# Side-chain swaps in a minibinder against a Sphingobacteriaceae response regulatory domain

The target was a response regulatory domain-containing protein from Sphingobacteriaceae.

Target sequence: MTAAKSQKKIAIFDDDDDILAICEYVLSEDGWEVRTFLECDNVVETVEAFSPDVIIMDNWIPKIGGIEATRQLKASAYNQIPVIYFSANRDVKQLAEQAGAETFLAKPFDVELLKQLVNDTVARFG

Starting binder sequence: MSEELKEEIERLKKIIQETLERYFFAKKLARNGGGSNSIFEKIAKFFIKLAKYYLKKLRKVKKALQ

Backbone model:
Amino acid sequence: MTAAKSQKKIAIFDDDDDILAICEYVLSEDGWEVRTFLECDNVVETVEAFSPDVIIMDNWIPKIGGIEATRQLKASAYNQIPVIYFSANRDVKQLAEQAGAETFLAKPFDVELLKQLVNDTVARFG
Amino acid sequence: MSEELKEEIERLKKIIQETLERYFFAKKLARNGGGSNSIFEKIAKFFIKLAKYYLKKLRKVKKALQ
């Protein structure tokens, strides 16, 4: 059931441009085509245009927030693209479940764990 | 020699993790202090620059191992 073309594309939604730069550096080194977004107000259109294999969604991403953005994705034609929910909130697992995200990553994060989680999420849900 | 490079990689990974922890802690304090110009925002910028520096160093050590 794996797609024949192993394009490693990831979209990251987070309003912290410093963290986006770190994630982009780390994941690009691991072979990912990374696009980063500071807002999620047209999230379905953005995902349609880029066609990522996995999405990282920050909880506090403007303007609609990570829960609503993830719910829009899961209600759309792109509902099969796995979402990793990303938050400094202690309840990140509960927030991910509320949003309908497949997995979650707590802030602060380990950069090796970030790489591992991204790869594992695609392997399990992609 | 190859073992020394592997040890340096692990040391750099630990330093990066600790630096990112301090970044997020400073960002948390900056939010509590309000405003983009807080002293804690400046401290966070220092730690993100340091994290980027160590990531580049880690890449160089990894290339040397190849």

All structures and binding effects here were computed, and would need confirming by experiment.

## Trial 1: K13R, I48M, L55S

My prediction was that swapping in K13R, I48M and L55S greatly weakened binding relative to the starting binder, the first parent. In the parent, binder K13 lay against target E112, I48 against target D18 and I22, and L55 against target I22, Y25 and V26. The variant had no reliable docked structure. Small, polar serine plausibly suited that hydrophobic patch poorly, but the swaps could not be judged separately.

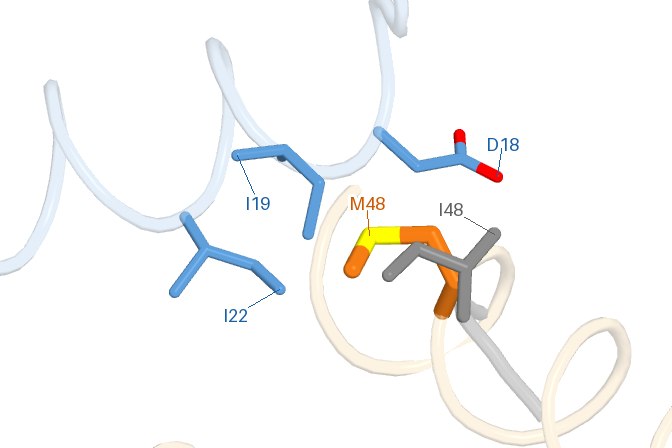
Binder I48M beside target D18, I19 and I22, with the old side chain gray, the new one orange and target residues blue. Here and below, any dashes link polar atoms that lie close in one sampled model; the text counts only contacts that most of the models share.

## Trial 2: K56R, R59L, K62I

Predicted affinity following K56R, R59L and K62I fell far below the parent's. Binder K56 and R59 had both touched target Y25, with R59 also reaching target E29, while binder K62 had formed a salt bridge with target E112. The variant could not be placed with confidence. Removing positive charges beside target glutamates may have contributed.

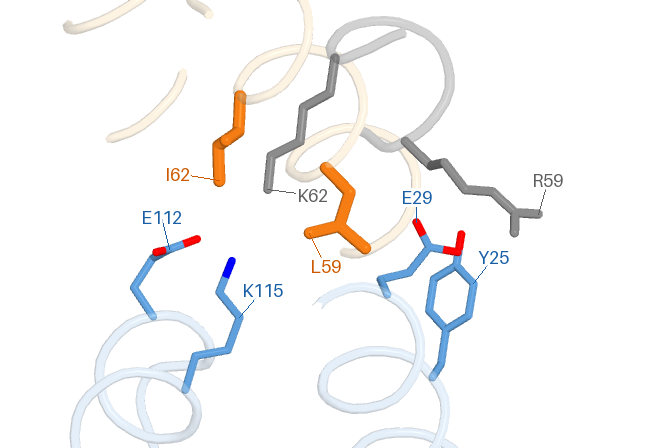
Binder R59L and K62I with target Y25, E29, E112 and K115.

## Trial 3: F24Y

Per the model, binding after F24Y moved downward from the parent. Binder F24 in helix 1 had nestled against target I19, K107, P108 and F109. Tyrosine kept the other contacts but lost F109, suggesting that this largely nonpolar site accommodated the added hydroxyl poorly.

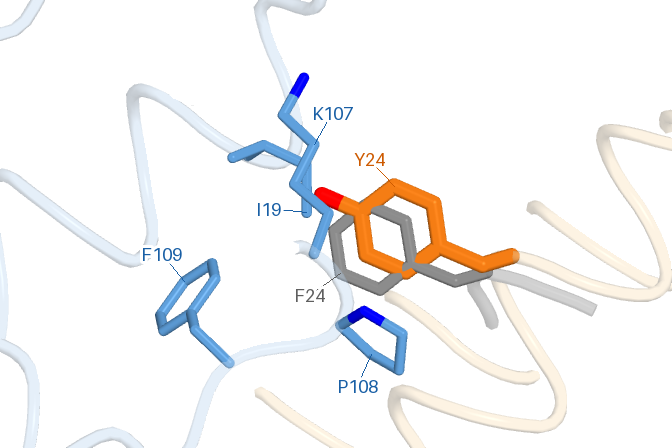
Binder F24Y among target I19, K107, P108 and F109.

## Trial 4: R59K

For binding the target, R59K was expected to leave the binder on par with the parent. The arginine in helix 2 had touched target Y25 and E29, whereas lysine touched only E29. Keeping a long, positive side chain near the glutamate apparently sufficed. The parent retained R59.

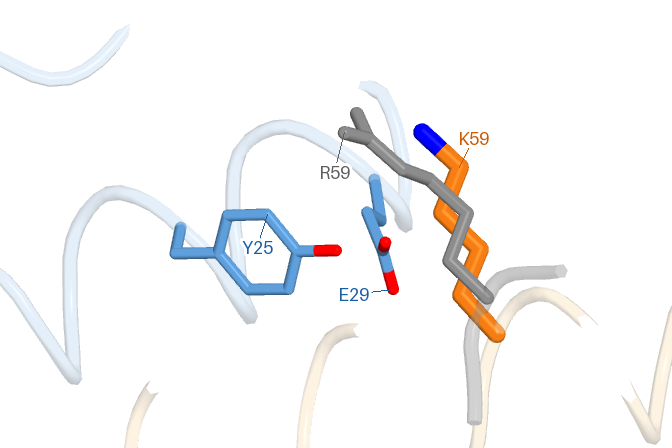
Binder R59K beside target Y25 and E29.

## Trial 5: K62D

My reading of the prediction was that K62D weakened binding. Binder K62, late in helix 2, had paired with target E112 while sitting near the like-charged target K115. Aspartate made no lasting contact, and binder K56 also lost target Y25. The salt bridge was probably worth more than relief from the nearby positive charge.

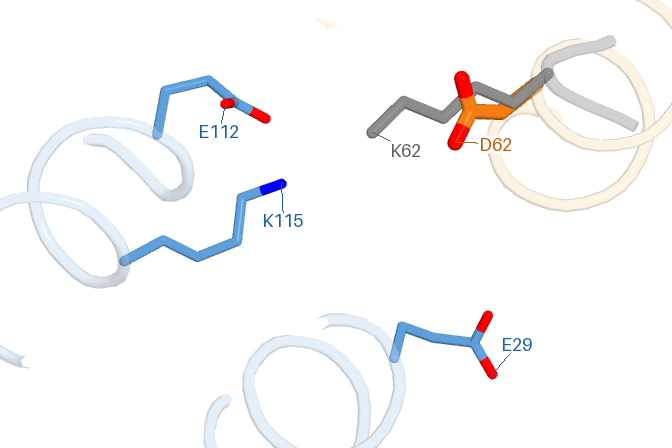
Binder K62D with target E29, E112 and K115.

## Trial 6: K45R

With the parent as reference, computed affinity decreased following K45R. Lysine and arginine at this helix 2 position both formed a salt bridge with target D18, so the contacts did not explain the loss.

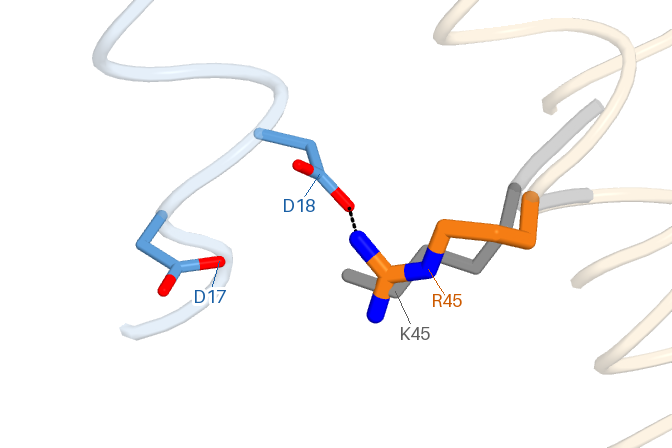
Binder K45R beside target D17 and D18.

## Trial 7: K13R, L20E, K45Y

Modelled binding after K13R, L20E and K45Y moved sharply downward from the parent. Binder K13 had rested on target E112, L20 had grazed target P108, F109 and V111, and K45 had paired with target D18. No dependable complex emerged. Placing a carboxylate by a nonpolar surface and removing a salt bridge were both plausible costs, though neither was isolated.

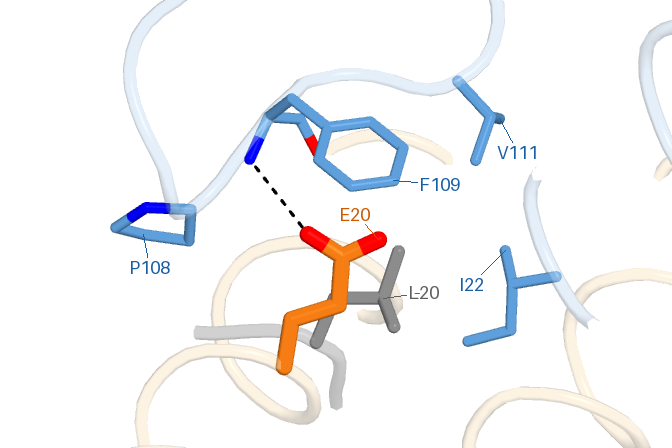
Binder L20E with target I22, P108, F109 and V111.

## Trial 8: F24M

As a partner for the target, the F24M binder was predicted to be far inferior to the parent. With methionine replacing the ring that had met target I19, K107, P108 and F109, the binding arrangement became uncertain. Taken with the tyrosine result, this suggested that the site needed the flat, rigid shape of phenylalanine as well as its nonpolar character.

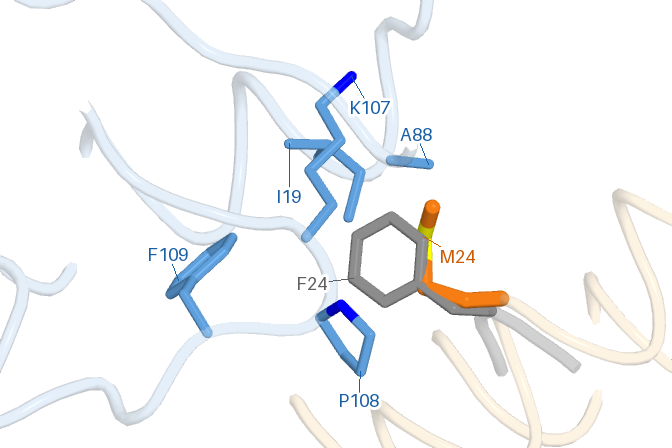
Binder F24M among target I19, A88, K107, P108 and F109.

## Trial 9: K62R

My estimate from the model was that K62R strengthened binding. Like lysine, arginine formed a salt bridge with target E112 and stayed near target K115. Its broader guanidinium group may have engaged the glutamate more favorably, although the contacts showed no difference. This variant became the parent.

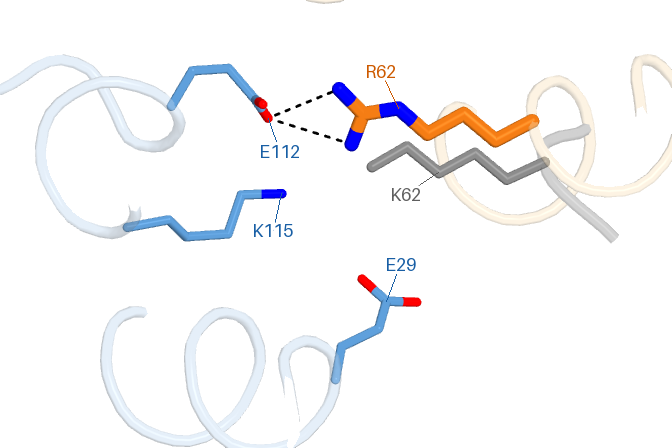
Binder K62R with target E29, E112 and K115.

## Trial 10: N32K

Predicted affinity following N32K was maintained at about the parent's level. Neither asparagine nor lysine at this helix 1 position touched the target consistently, which probably left the added charge with little to do. The swap was not kept.

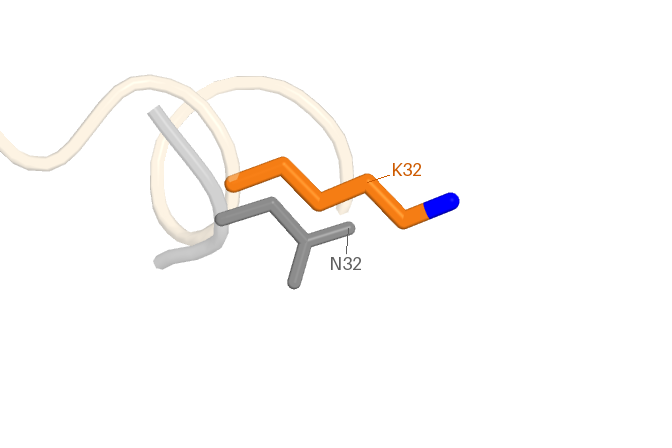
Binder N32K, with no target residue near enough to be drawn.

## Trial 11: K13Q

In the model, binding after K13Q moved upward from the parent. Both side chains lay against target E112 from helix 1, and the lysine had formed no salt bridge there. A neutral amide may have fitted better with binder R62 already pairing with that glutamate, but the unchanged contact left the cause open. Q13 joined R62 in the new parent.

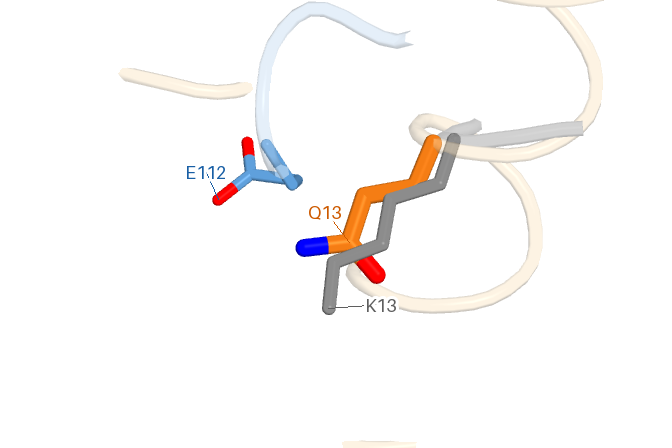
Binder K13Q beside target E112.

## Trial 12: F24Y

In terms of predicted binding, F24Y made the binder far inferior to the parent, which now carried Q13 and R62. Tyrosine again kept target I19, K107 and P108 while losing F109. The same loss in a second background supported a preference for the unsubstituted ring, without explaining why the penalty was larger.

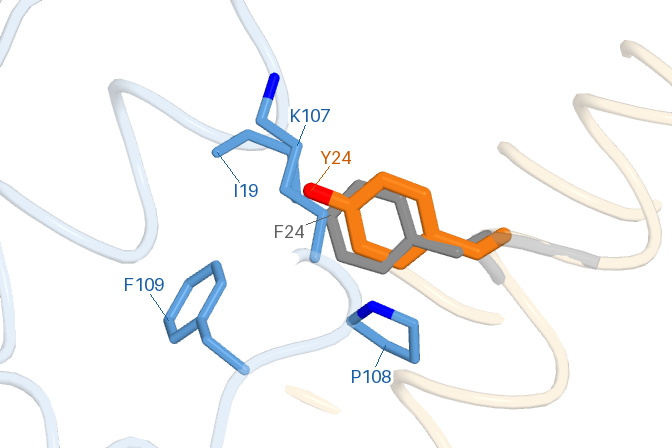
Binder F24Y among target I19, K107, P108 and F109.

## Trial 13: L20I, I48V, K52F

My expectation from the model was that L20I, I48V and K52F together strengthened binding. Binder I20 skimmed target P108, F109 and V111 as leucine had, and V48 preserved the contacts with target D18 and I22. Binder K52 in this parent had touched only target I22, whereas phenylalanine spread across A21, I22 and Y25. Meanwhile, binder L55 lost target I22.

Wider coverage of the target's hydrophobic helix face was an appealing explanation, but the gain belonged to the swaps as a group. All three entered the new parent.

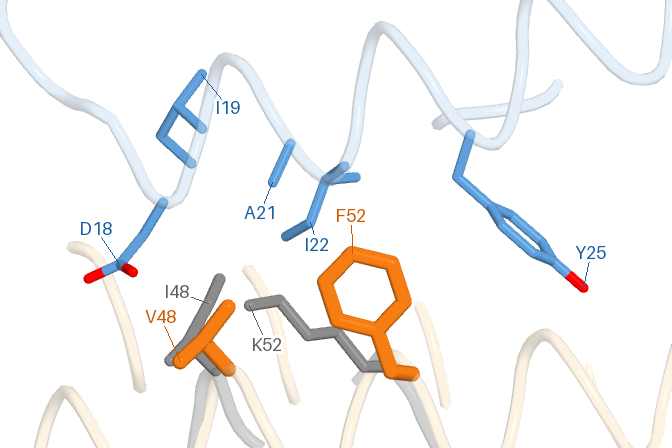
Binder K52F and I48V with target D18, I19, A21, I22 and Y25.

## Trial 14: R31K

Relative to the parent, computed affinity held roughly steady following R31K. This helix 1 position had no persistent target contact with either side chain, and the charge was conserved, so little probably changed at the interface. The parent kept R31.

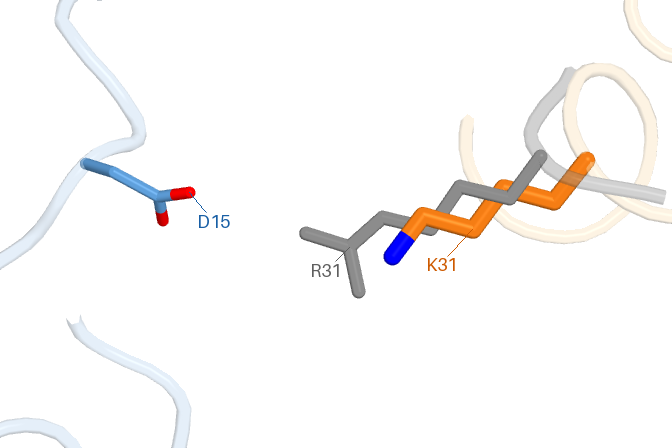
Binder R31K with target D15.

## Trial 15: R62F

Per the model, R62F shifted binding downward from the parent. The salt bridge to target E112 disappeared, and phenylalanine found no stable contact in its place. Target V111 also traded binder I16 for binder L55. Alongside the lysine and aspartate results, this pointed to a need for positive charge at binder position 62.

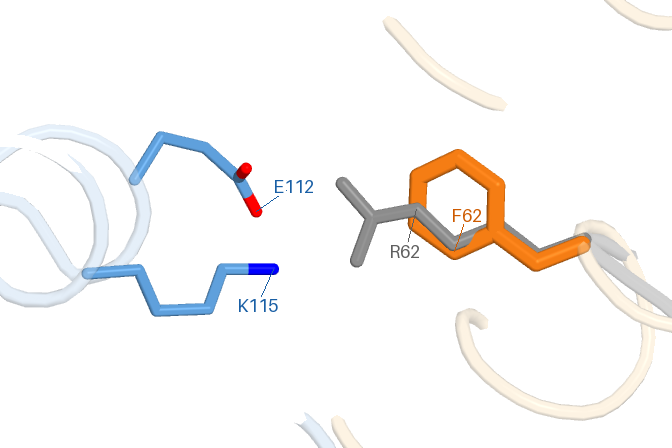
Binder R62F beside target E112 and K115.

## Trial 16: Y23A

In binding the target, the Y23A variant was predicted to fall short of the parent. Binder Y23 in helix 1 had hydrogen-bonded to target D16 and D18 and lain against both, as well as I19. Alanine lost all of this, and binder V48 lost target I22. Binder K27 gained a salt bridge with target D16 and contact with D18, but apparently could not replace the tyrosine's ring and hydroxyl.

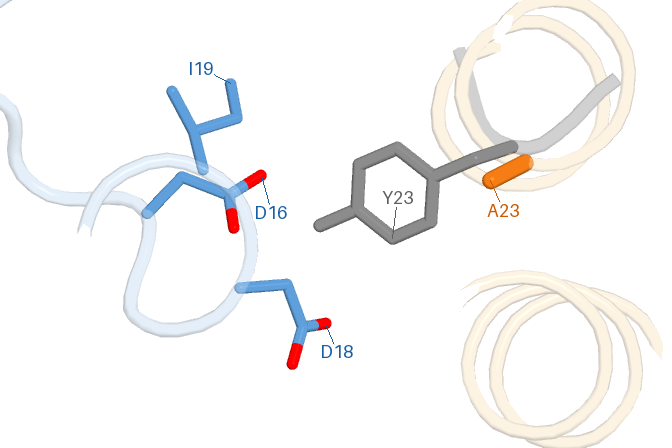
Binder Y23A with target D16, D18 and I19.

## Trial 17: I16M, K45Y, K56M

My prediction was that I16M, K45Y and K56M greatly weakened binding. In the parent, binder I16 met target V111, K45 formed a salt bridge with target D18, and K56 leaned on target Y25. The variant's placement on the target was unreliable. K45Y had also been part of trial 7, raising suspicion about the lost charge, but it was never tested alone.

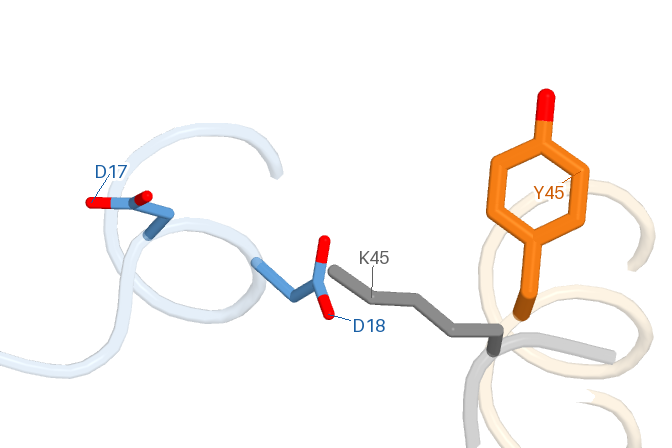
Binder K45Y beside target D17 and D18.

## Trial 18: F52V

Modelled affinity following F52V decreased steeply from the parent's. Phenylalanine had covered target A21, I22 and Y25, while valine only brushed I22. Binder Q13 lost target E112, and target V111 exchanged binder I16 for binder L55, hinting at a wider shift. Valine was probably too short to span the patch, and its β-branching is also less favorable in a helix. This supported F52's importance in this parent without establishing its share of the gain in trial 13.

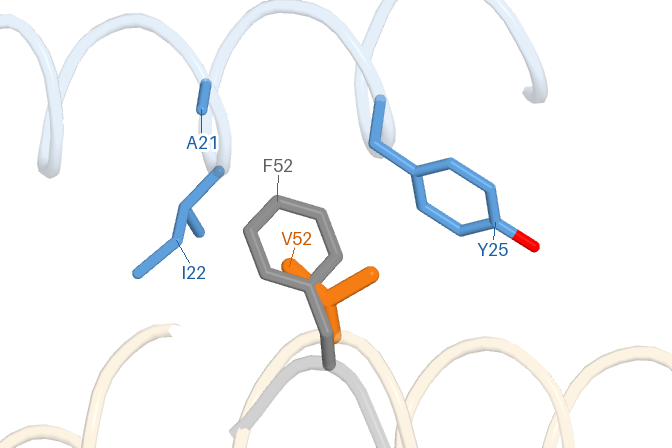
Binder F52V with target A21, I22 and Y25.

## The best design

The best design was the one from trial 13, carrying K13Q, L20I, I48V, K52F and K62R. It was predicted to bind far better than the starting binder, with a confidently modelled interface.

Final binder sequence: MSEELKEEIERLQKIIQETIERYFFAKKLARNGGGSNSIFEKIAKFFVKLAFYYLKKLRKVRKALQ

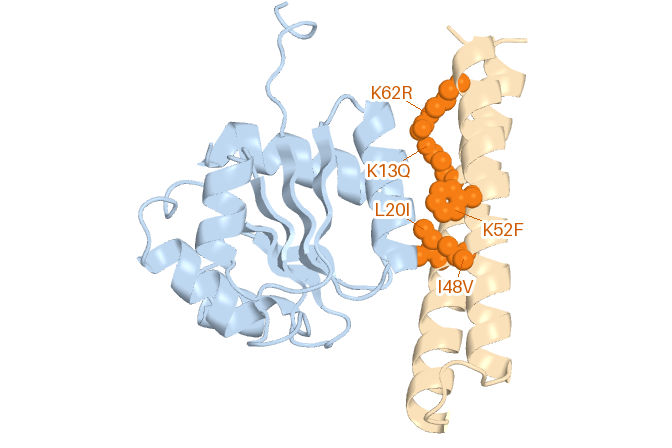
The whole final complex, with the target pale blue, the binder pale orange and the side chains that differ from the start as orange spheres.

## What this target wanted from a binder

The predictions favored a nonpolar center anchored by aromatic rings. Binder position 24 called for phenylalanine against target I19, K107, P108 and F109, with tyrosine and methionine both disfavored. At binder position 52, phenylalanine covered target A21, I22 and Y25 where valine could not. Binder Y23 supplied both a ring and hydrogen bonds at target D16 and D18. The hydrophobic binder residues I16, V48 and L55 completed this surface, though none was varied alone.

Around that center, the predictions favored particular positive side chains facing the target's acids. Arginine did best at binder position 62, opposite target E112, and lysine did better than arginine at position 45, opposite target D18. Either served at position 59, opposite target E29. Positive charge was not favored everywhere, since glutamine outdid lysine at binder position 13. Binder positions 31 and 32 made no consistent contact and tolerated lysine.

The modelled results argued against shrinking the binder's aromatic anchors, adding a hydroxyl to F24, or putting an acidic or hydrophobic residue at position 62. Polar swaps at binder positions 20 and 55 and uncharged ones at 45 and 59 also warranted caution, although they were seen only in combinations.